Client: The target is NPC intracellular cholesterol transporter 2: MRFLAATFLLLALSTAAQAEPVQFKDCGSVDGVIKEVNVSPCPTQPCQLSKGQSYSVNVTFTSNIQSKSSKAVVHGILMGVPVPFPIPEPDGCKSGINCPIQKDKTYSYLNKLPVKSEYPSIKLVVEWQLQDDKNQSLFCWEIPVQIVSHL

The starting design is a 74-residue minibinder: SEEKKQKVIDKYGKLIHKVFLKIADSDSEKDLSKLKKKLFRLVREFLRTVKKEFPKEDQHEINERLGKIVLSGQ

In silico complex, binder last:
Amino acid sequence: MRFLAATFLLLALSTAAQAEPVQFKDCGSVDGVIKEVNVSPCPTQPCQLSKGQSYSVNVTFTSNIQSKSSKAVVHGILMGVPVPFPIPEPDGCKSGINCPIQKDKTYSYLNKLPVKSEYPSIKLVVEWQLQDDKNQSLFCWEIPVQIVSHL
Amino acid sequence: SEEKKQKVIDKYGKLIHKVFLKIADSDSEKDLSKLKKKLFRLVREFLRTVKKEFPKEDQHEINERLGKIVLSGQ
């Protein structure tokens, strides 16, 4: 019985990571079309981002153009003022996208949103662009978030 | 030129981080309005300084390094 209970608990933990797509504002995806944005975990919006945790970001999009490269540009918008926001890997071609990017092909962009324990407890809008080799956005999306302390 | 980059990044990163901490602690709309104006000025000064003092190929790196300091203070 103890082994069966442990197995059930492990299976339950493995399925608890499912997340629904977030509702987002498109901020100018001029060279692509966003199909879906996933931020995990985010069980309710606005996403509450606990300090000391790292969040998974998965953007599904279709490119309308050919591009040799892709570069992520991320801002935290605080009271309408955009400020650079760090991410682990700014090269989209190292973030689940096989470059060169082909016209009319659908891609999955994968990255992390790290929230360090020393970050202040603030509300902001995360704006995430992926720029092509003409510095235009393959995608641009915005979501409100709140950085919170662990309980 | 690395020393010059780090000096600009540290200056503005630390100034902007202090504003973030004050925003996090503020409970007054009047104080938040003043902090918004200060934040906007600091970001504009940073962007103008970077455009003036560094080549375009360095500017993305400098912005990314600023972001690391703005949120963490480091």

Where do they meet?

Consultant: Binder helices 1 and 2 lie against a hydrophobic stretch of the target that includes L78, M79 and V81. Helix 3 runs along target V83 to P86 and reaches P90 and Y119. Every structure and outcome here is a computed prediction, with no laboratory measurement behind it.

Client: With that design as the baseline, does the binder mutation K36V leave binding intact?

Consultant: No, it impairs predicted binding. K36 rests against target M79, whereas the mutant docks differently, with V36 against target P86 and Y119. The baseline keeps its lysine.

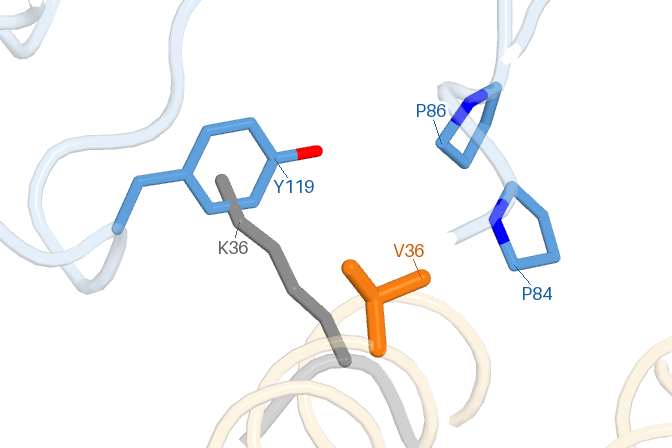
K36V near target P84, P86 and Y119, with the old binder laid onto the new pose (old side chain gray, new one orange, target residues blue). Each close-up shows one of several predicted models, with close polar atoms joined by dashes; some don't hold up in repeat predictions, and the text doesn't count them.

Client: Would the L71E mutant lose grip on the target?

Consultant: Yes, its predicted grip loosens greatly. L71 sits among target F85, P86 and Y119, and with glutamate no reliable pose emerges. A charge is probably costly to bury among those rings.

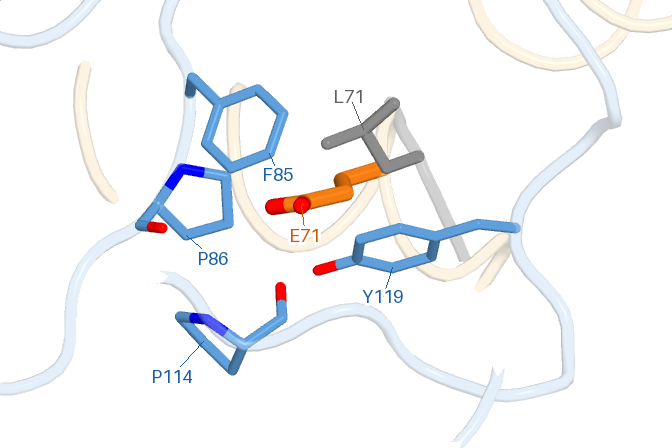
L71E laid onto the baseline pose, with target F85, P86, P114 and Y119.

Client: Does F40G make the binder bind better?

Consultant: No, predicted binding stays about the same. Phenylalanine and glycine both only graze target V81, so the ring seems to add little. Binder N63 picks up target P84, but the baseline stands.

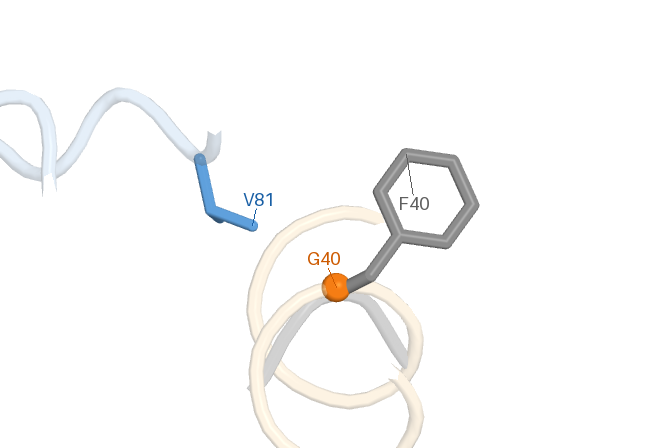
F40G beside target V81.

Client: Can you tell me whether L32V improves affinity?

Consultant: No, predicted affinity drops sharply. L32 leans on target M79, and the mutant cannot be placed with confidence. Valine is shorter and less suited to a helix, and either could be responsible.

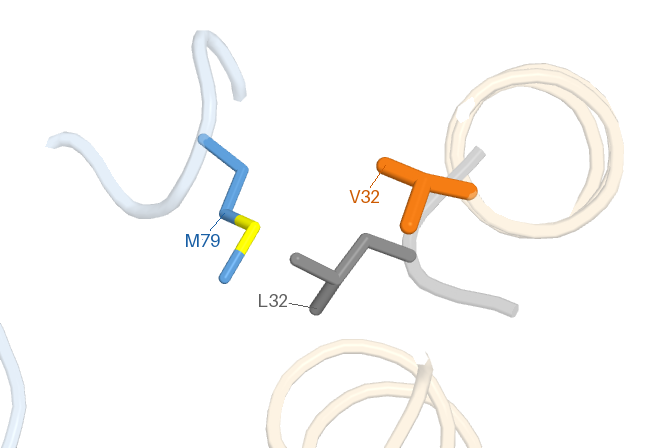
L32V beside target M79.

Client: Would E64Q hurt how the binder sticks?

Consultant: No, it is predicted to help a great deal. E64 lies against target P90, while Q64 hydrogen-bonds to the backbone of target I87. An amide can donate a hydrogen bond where a carboxylate cannot, which may explain the gain. Binder H60 and N63 also gain target P90 and P84, respectively. E64Q joins the baseline.

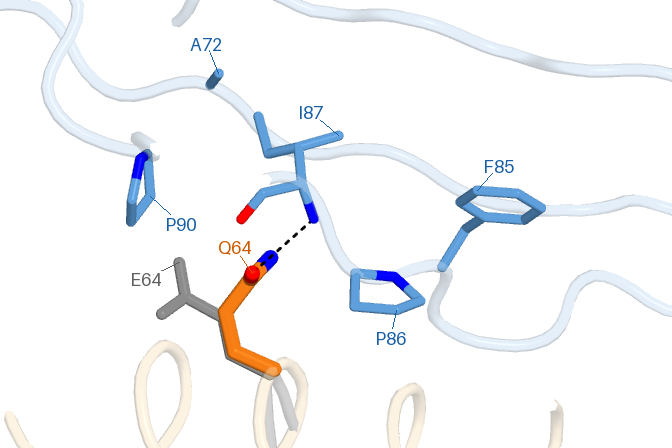
E64Q with target A72, F85, P86, I87 and P90.

Client: Does V70P leave binding intact?

Consultant: No, it severely impairs predicted binding. V70 touches target V83, and the mutant has no dependable pose. Proline lacks a backbone amide hydrogen and may distort helix 3.

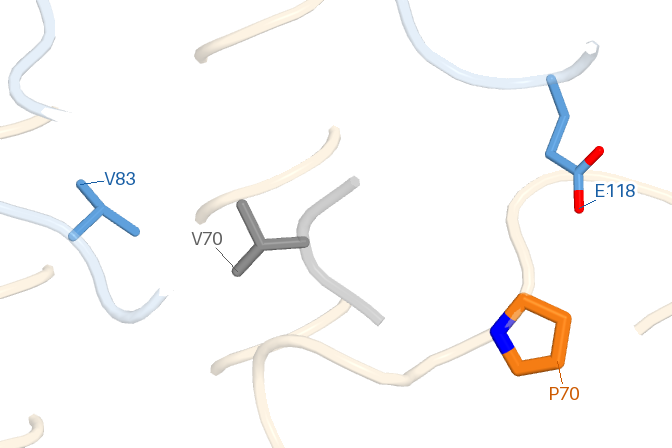
V70P laid onto the baseline pose, with target V83 and E118.

Client: Would V70N cost the binder its grip?

Consultant: Yes, the modelled grip is far looser. Again there is no trustworthy pose. Since polar asparagine fails too, a proline kink cannot be the whole story: this position probably needs a nonpolar partner for target V83 that also preserves the helix.

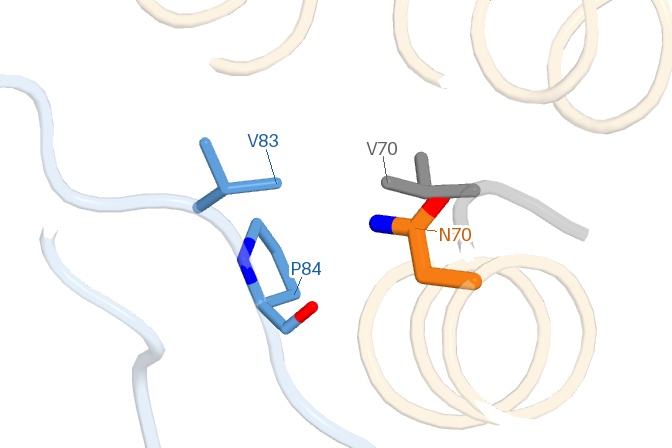
V70N laid onto the baseline pose, with target V83 and P84.

Client: Does I16E make it bind better?

Consultant: No, computed binding is about level. Either residue only brushes target V83. Binder L21, A24 and S72 gain target P120, I122 and Y119, respectively, but the Q64 hydrogen bond goes, as do the contacts of K68 with target P86 and S72 with target E118. The shifts may cancel, and I16 stays.

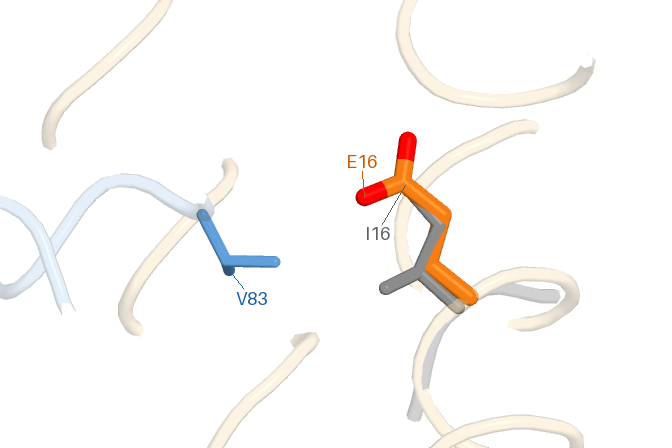
I16E beside target V83.

Client: Does L71W improve affinity?

Consultant: Yes, predicted affinity improves. Tryptophan keeps leucine's contacts with target F85, P86 and Y119, adds target G76, L78, I122 and L124, and hydrogen-bonds to the backbone of target P84. The larger ring apparently fills a hydrophobic pocket better. Binder I23 and L39 lose target L78, and the Q64 hydrogen bond drops out, yet L71W joins E64Q in the baseline.

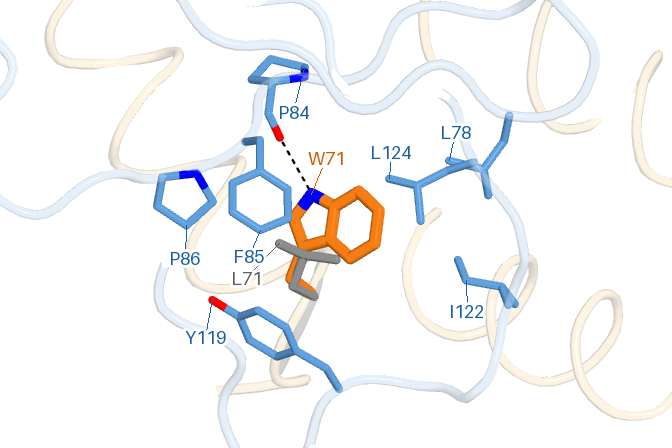
L71W with target L78, P84, F85, P86, Y119, I122 and L124.

Client: Would S72N hurt how it sticks?

Consultant: Yes, it is predicted to hurt. S72 sits against target Y119, while asparagine only skims target K116, E118 and Y119. The larger side chain may fit that loop less snugly.

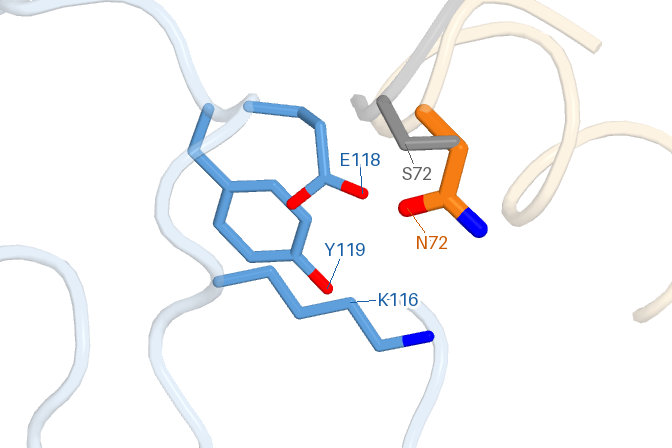
S72N with target K116, E118 and Y119.

Client: Does K36I leave binding intact?

Consultant: No, predicted binding suffers badly. Isoleucine keeps target M79 and adds target L78, which binder L39 also regains, while binder I23 loses target M79. Those contacts hardly explain so large a drop. Like valine, isoleucine branches next to the backbone, which may sit poorly in helix 2.

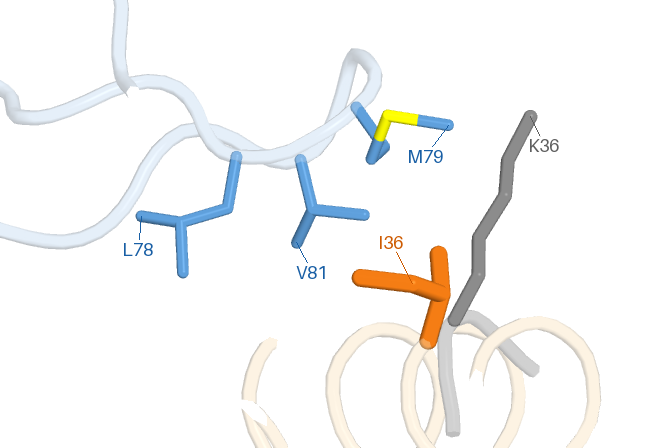
K36I with target L78, M79 and V81.

Client: Would the I23Y mutant lose grip?

Consultant: No, its expected grip stays about the same. I23 touches target M79; tyrosine adds target L78 and I122 and a hydrogen bond to the backbone of target K123. Meanwhile binder L35 replaces L32 against target M79. The extra contacts bring no net gain, so I23 stays.

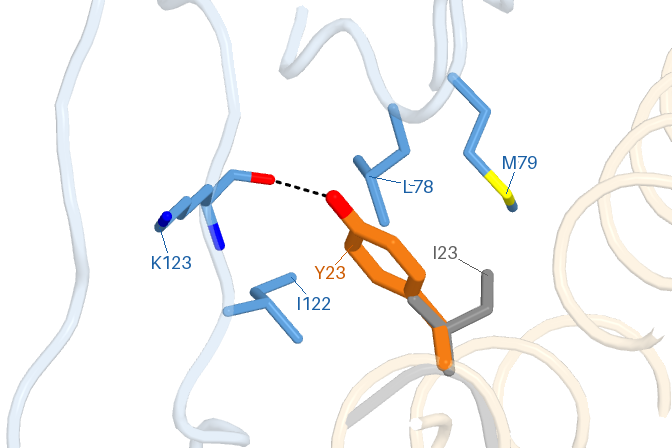
I23Y with target L78, M79, I122 and K123.

Client: Does K36G make it bind better?

Consultant: No, predicted binding hardly moves, and K36 stays. Glycine is barely within reach of target M79 and V81, so lysine's contact with that methionine looks dispensable. This suggests that the trouble with valine and isoleucine comes from their shape more than from the missing lysine.

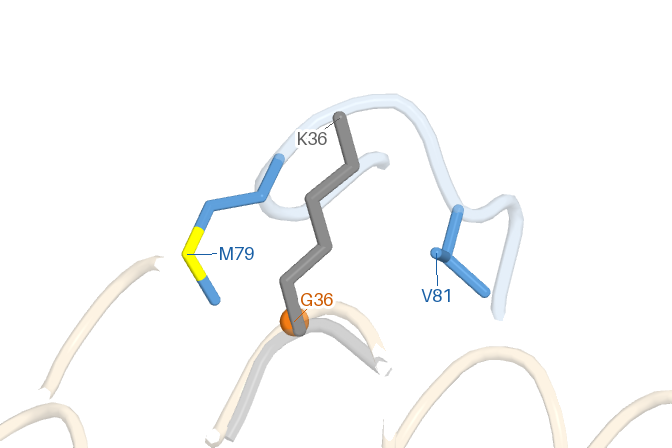
K36G with target M79 and V81.

Client: Can you tell me whether N63L improves affinity?

Consultant: No, computed affinity is steady. Both side chains rest on target P84, and binder L39 regains target L78. A more hydrophobic residue seems to offer no advantage here, so the baseline is unchanged.

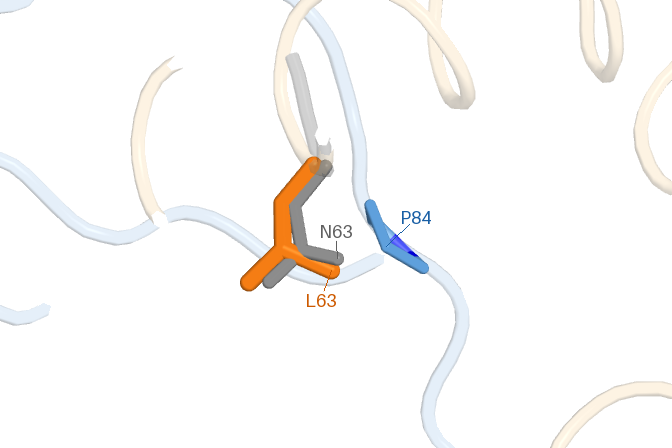
N63L beside target P84.

Client: Would L35M hurt how it sticks?

Consultant: No, the prediction shows no real effect. Leucine and methionine are both nonpolar, and each makes only glancing contact with target M79. L35 stays.

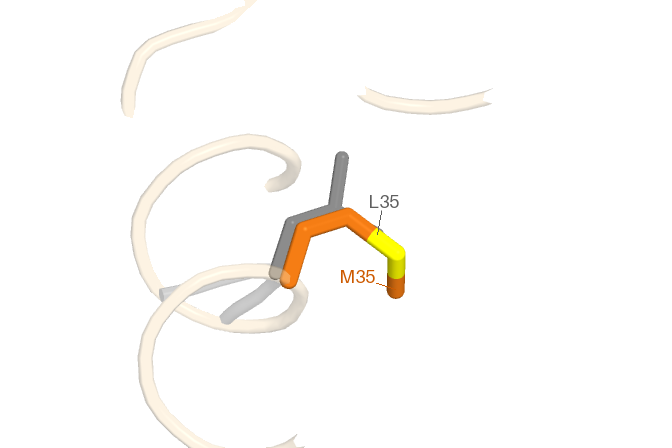
L35M, with no target residue close enough to be drawn.

Client: Does S72L leave binding intact?

Consultant: No, it greatly impairs modelled binding. Leucine keeps serine's contact with target Y119 and adds target K116, so lost contact is not the explanation. Taken with S72N, it suggests that this position needs a small side chain.

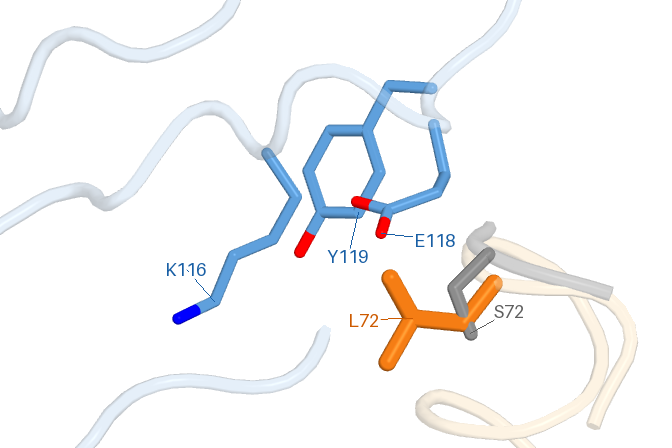
S72L with target K116, E118 and Y119.

Client: Would the F20I mutant lose grip?

Consultant: No, its predicted grip tightens. F20 meets target L78, V83 and P120, and isoleucine keeps only the first. However, binder I23 and A24 gain target I122, and binder L39 gains target L78. Binder V43 loses target V81, and W71 loses target P86 and I122. The smaller side chain may let helix 1 settle closer. F20I enters the baseline.

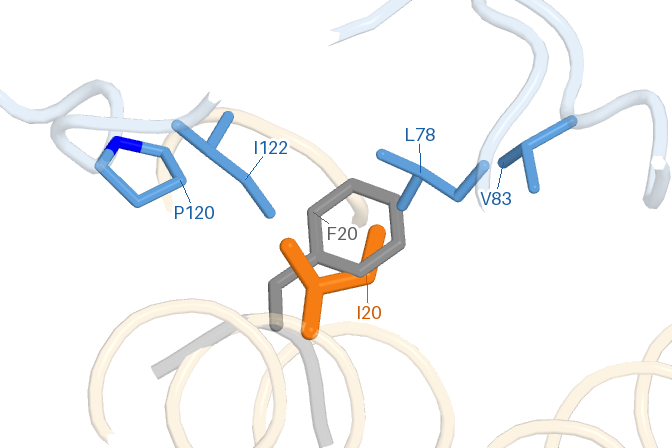
F20I with target L78, V83, P120 and I122.

Client: Does H60F make it bind better?

Consultant: No, predicted binding is about the same. Both rings touch target K71 and P90. Phenylalanine trades histidine's hydrogen bond to the backbone of target A72 for contact with target V73. Binder Q64 loses target P90 and its hydrogen bond to target I87, both present in this baseline. H60 stays.

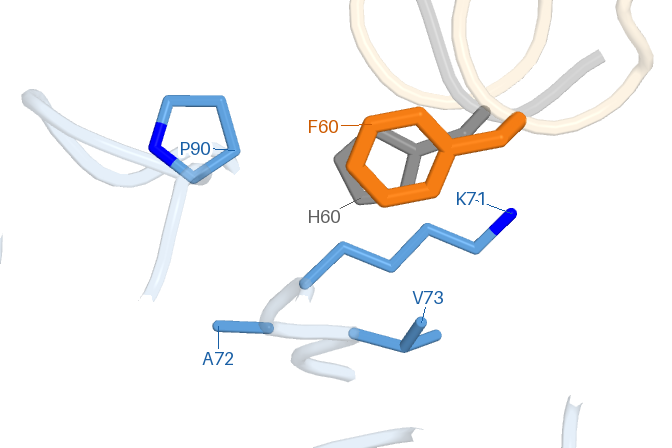
H60F with target K71, A72, V73 and P90.

Client: Which design is best overall?

Consultant: The one carrying F20I, E64Q and L71W. It ranks far above the start, and its interface is predicted with confidence.

Its sequence is: SEEKKQKVIDKYGKLIHKVILKIADSDSEKDLSKLKKKLFRLVREFLRTVKKEFPKEDQHEINQRLGKIVWSGQ

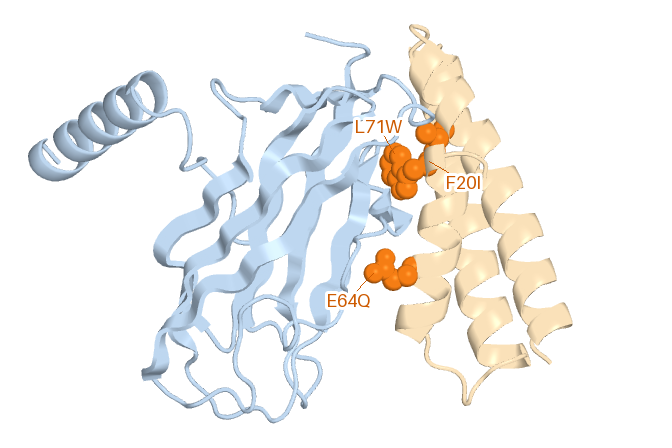
The final complex, with the target pale blue, the binder pale orange and the side chains that differ from the start as orange spheres.

Client: So what does this target want from a binder?

Consultant: The predictions favor well-fitted hydrophobic side chains, supported by hydrogen bonds to the target's backbone. On binder helix 3, that means tryptophan at 71 among target L78, F85, Y119 and L124, a neutral amide at 64 near target I87, nonpolar valine at 70 against target V83, and small serine at 72 beside target Y119. On the other helices, they favor isoleucine over phenylalanine at 20, against target L78, and leucine at 32, against target M79.

They argue against glutamate at binder position 71, proline or asparagine at 70, larger residues at 72, valine at 32, and valine or isoleucine at 36. Binder positions 16, 23, 35, 40, 60 and 63 each tolerate the mutation tried, without benefit. Fit appears to matter more than added contact, since several mutants touch more of the target with no gain in predicted binding.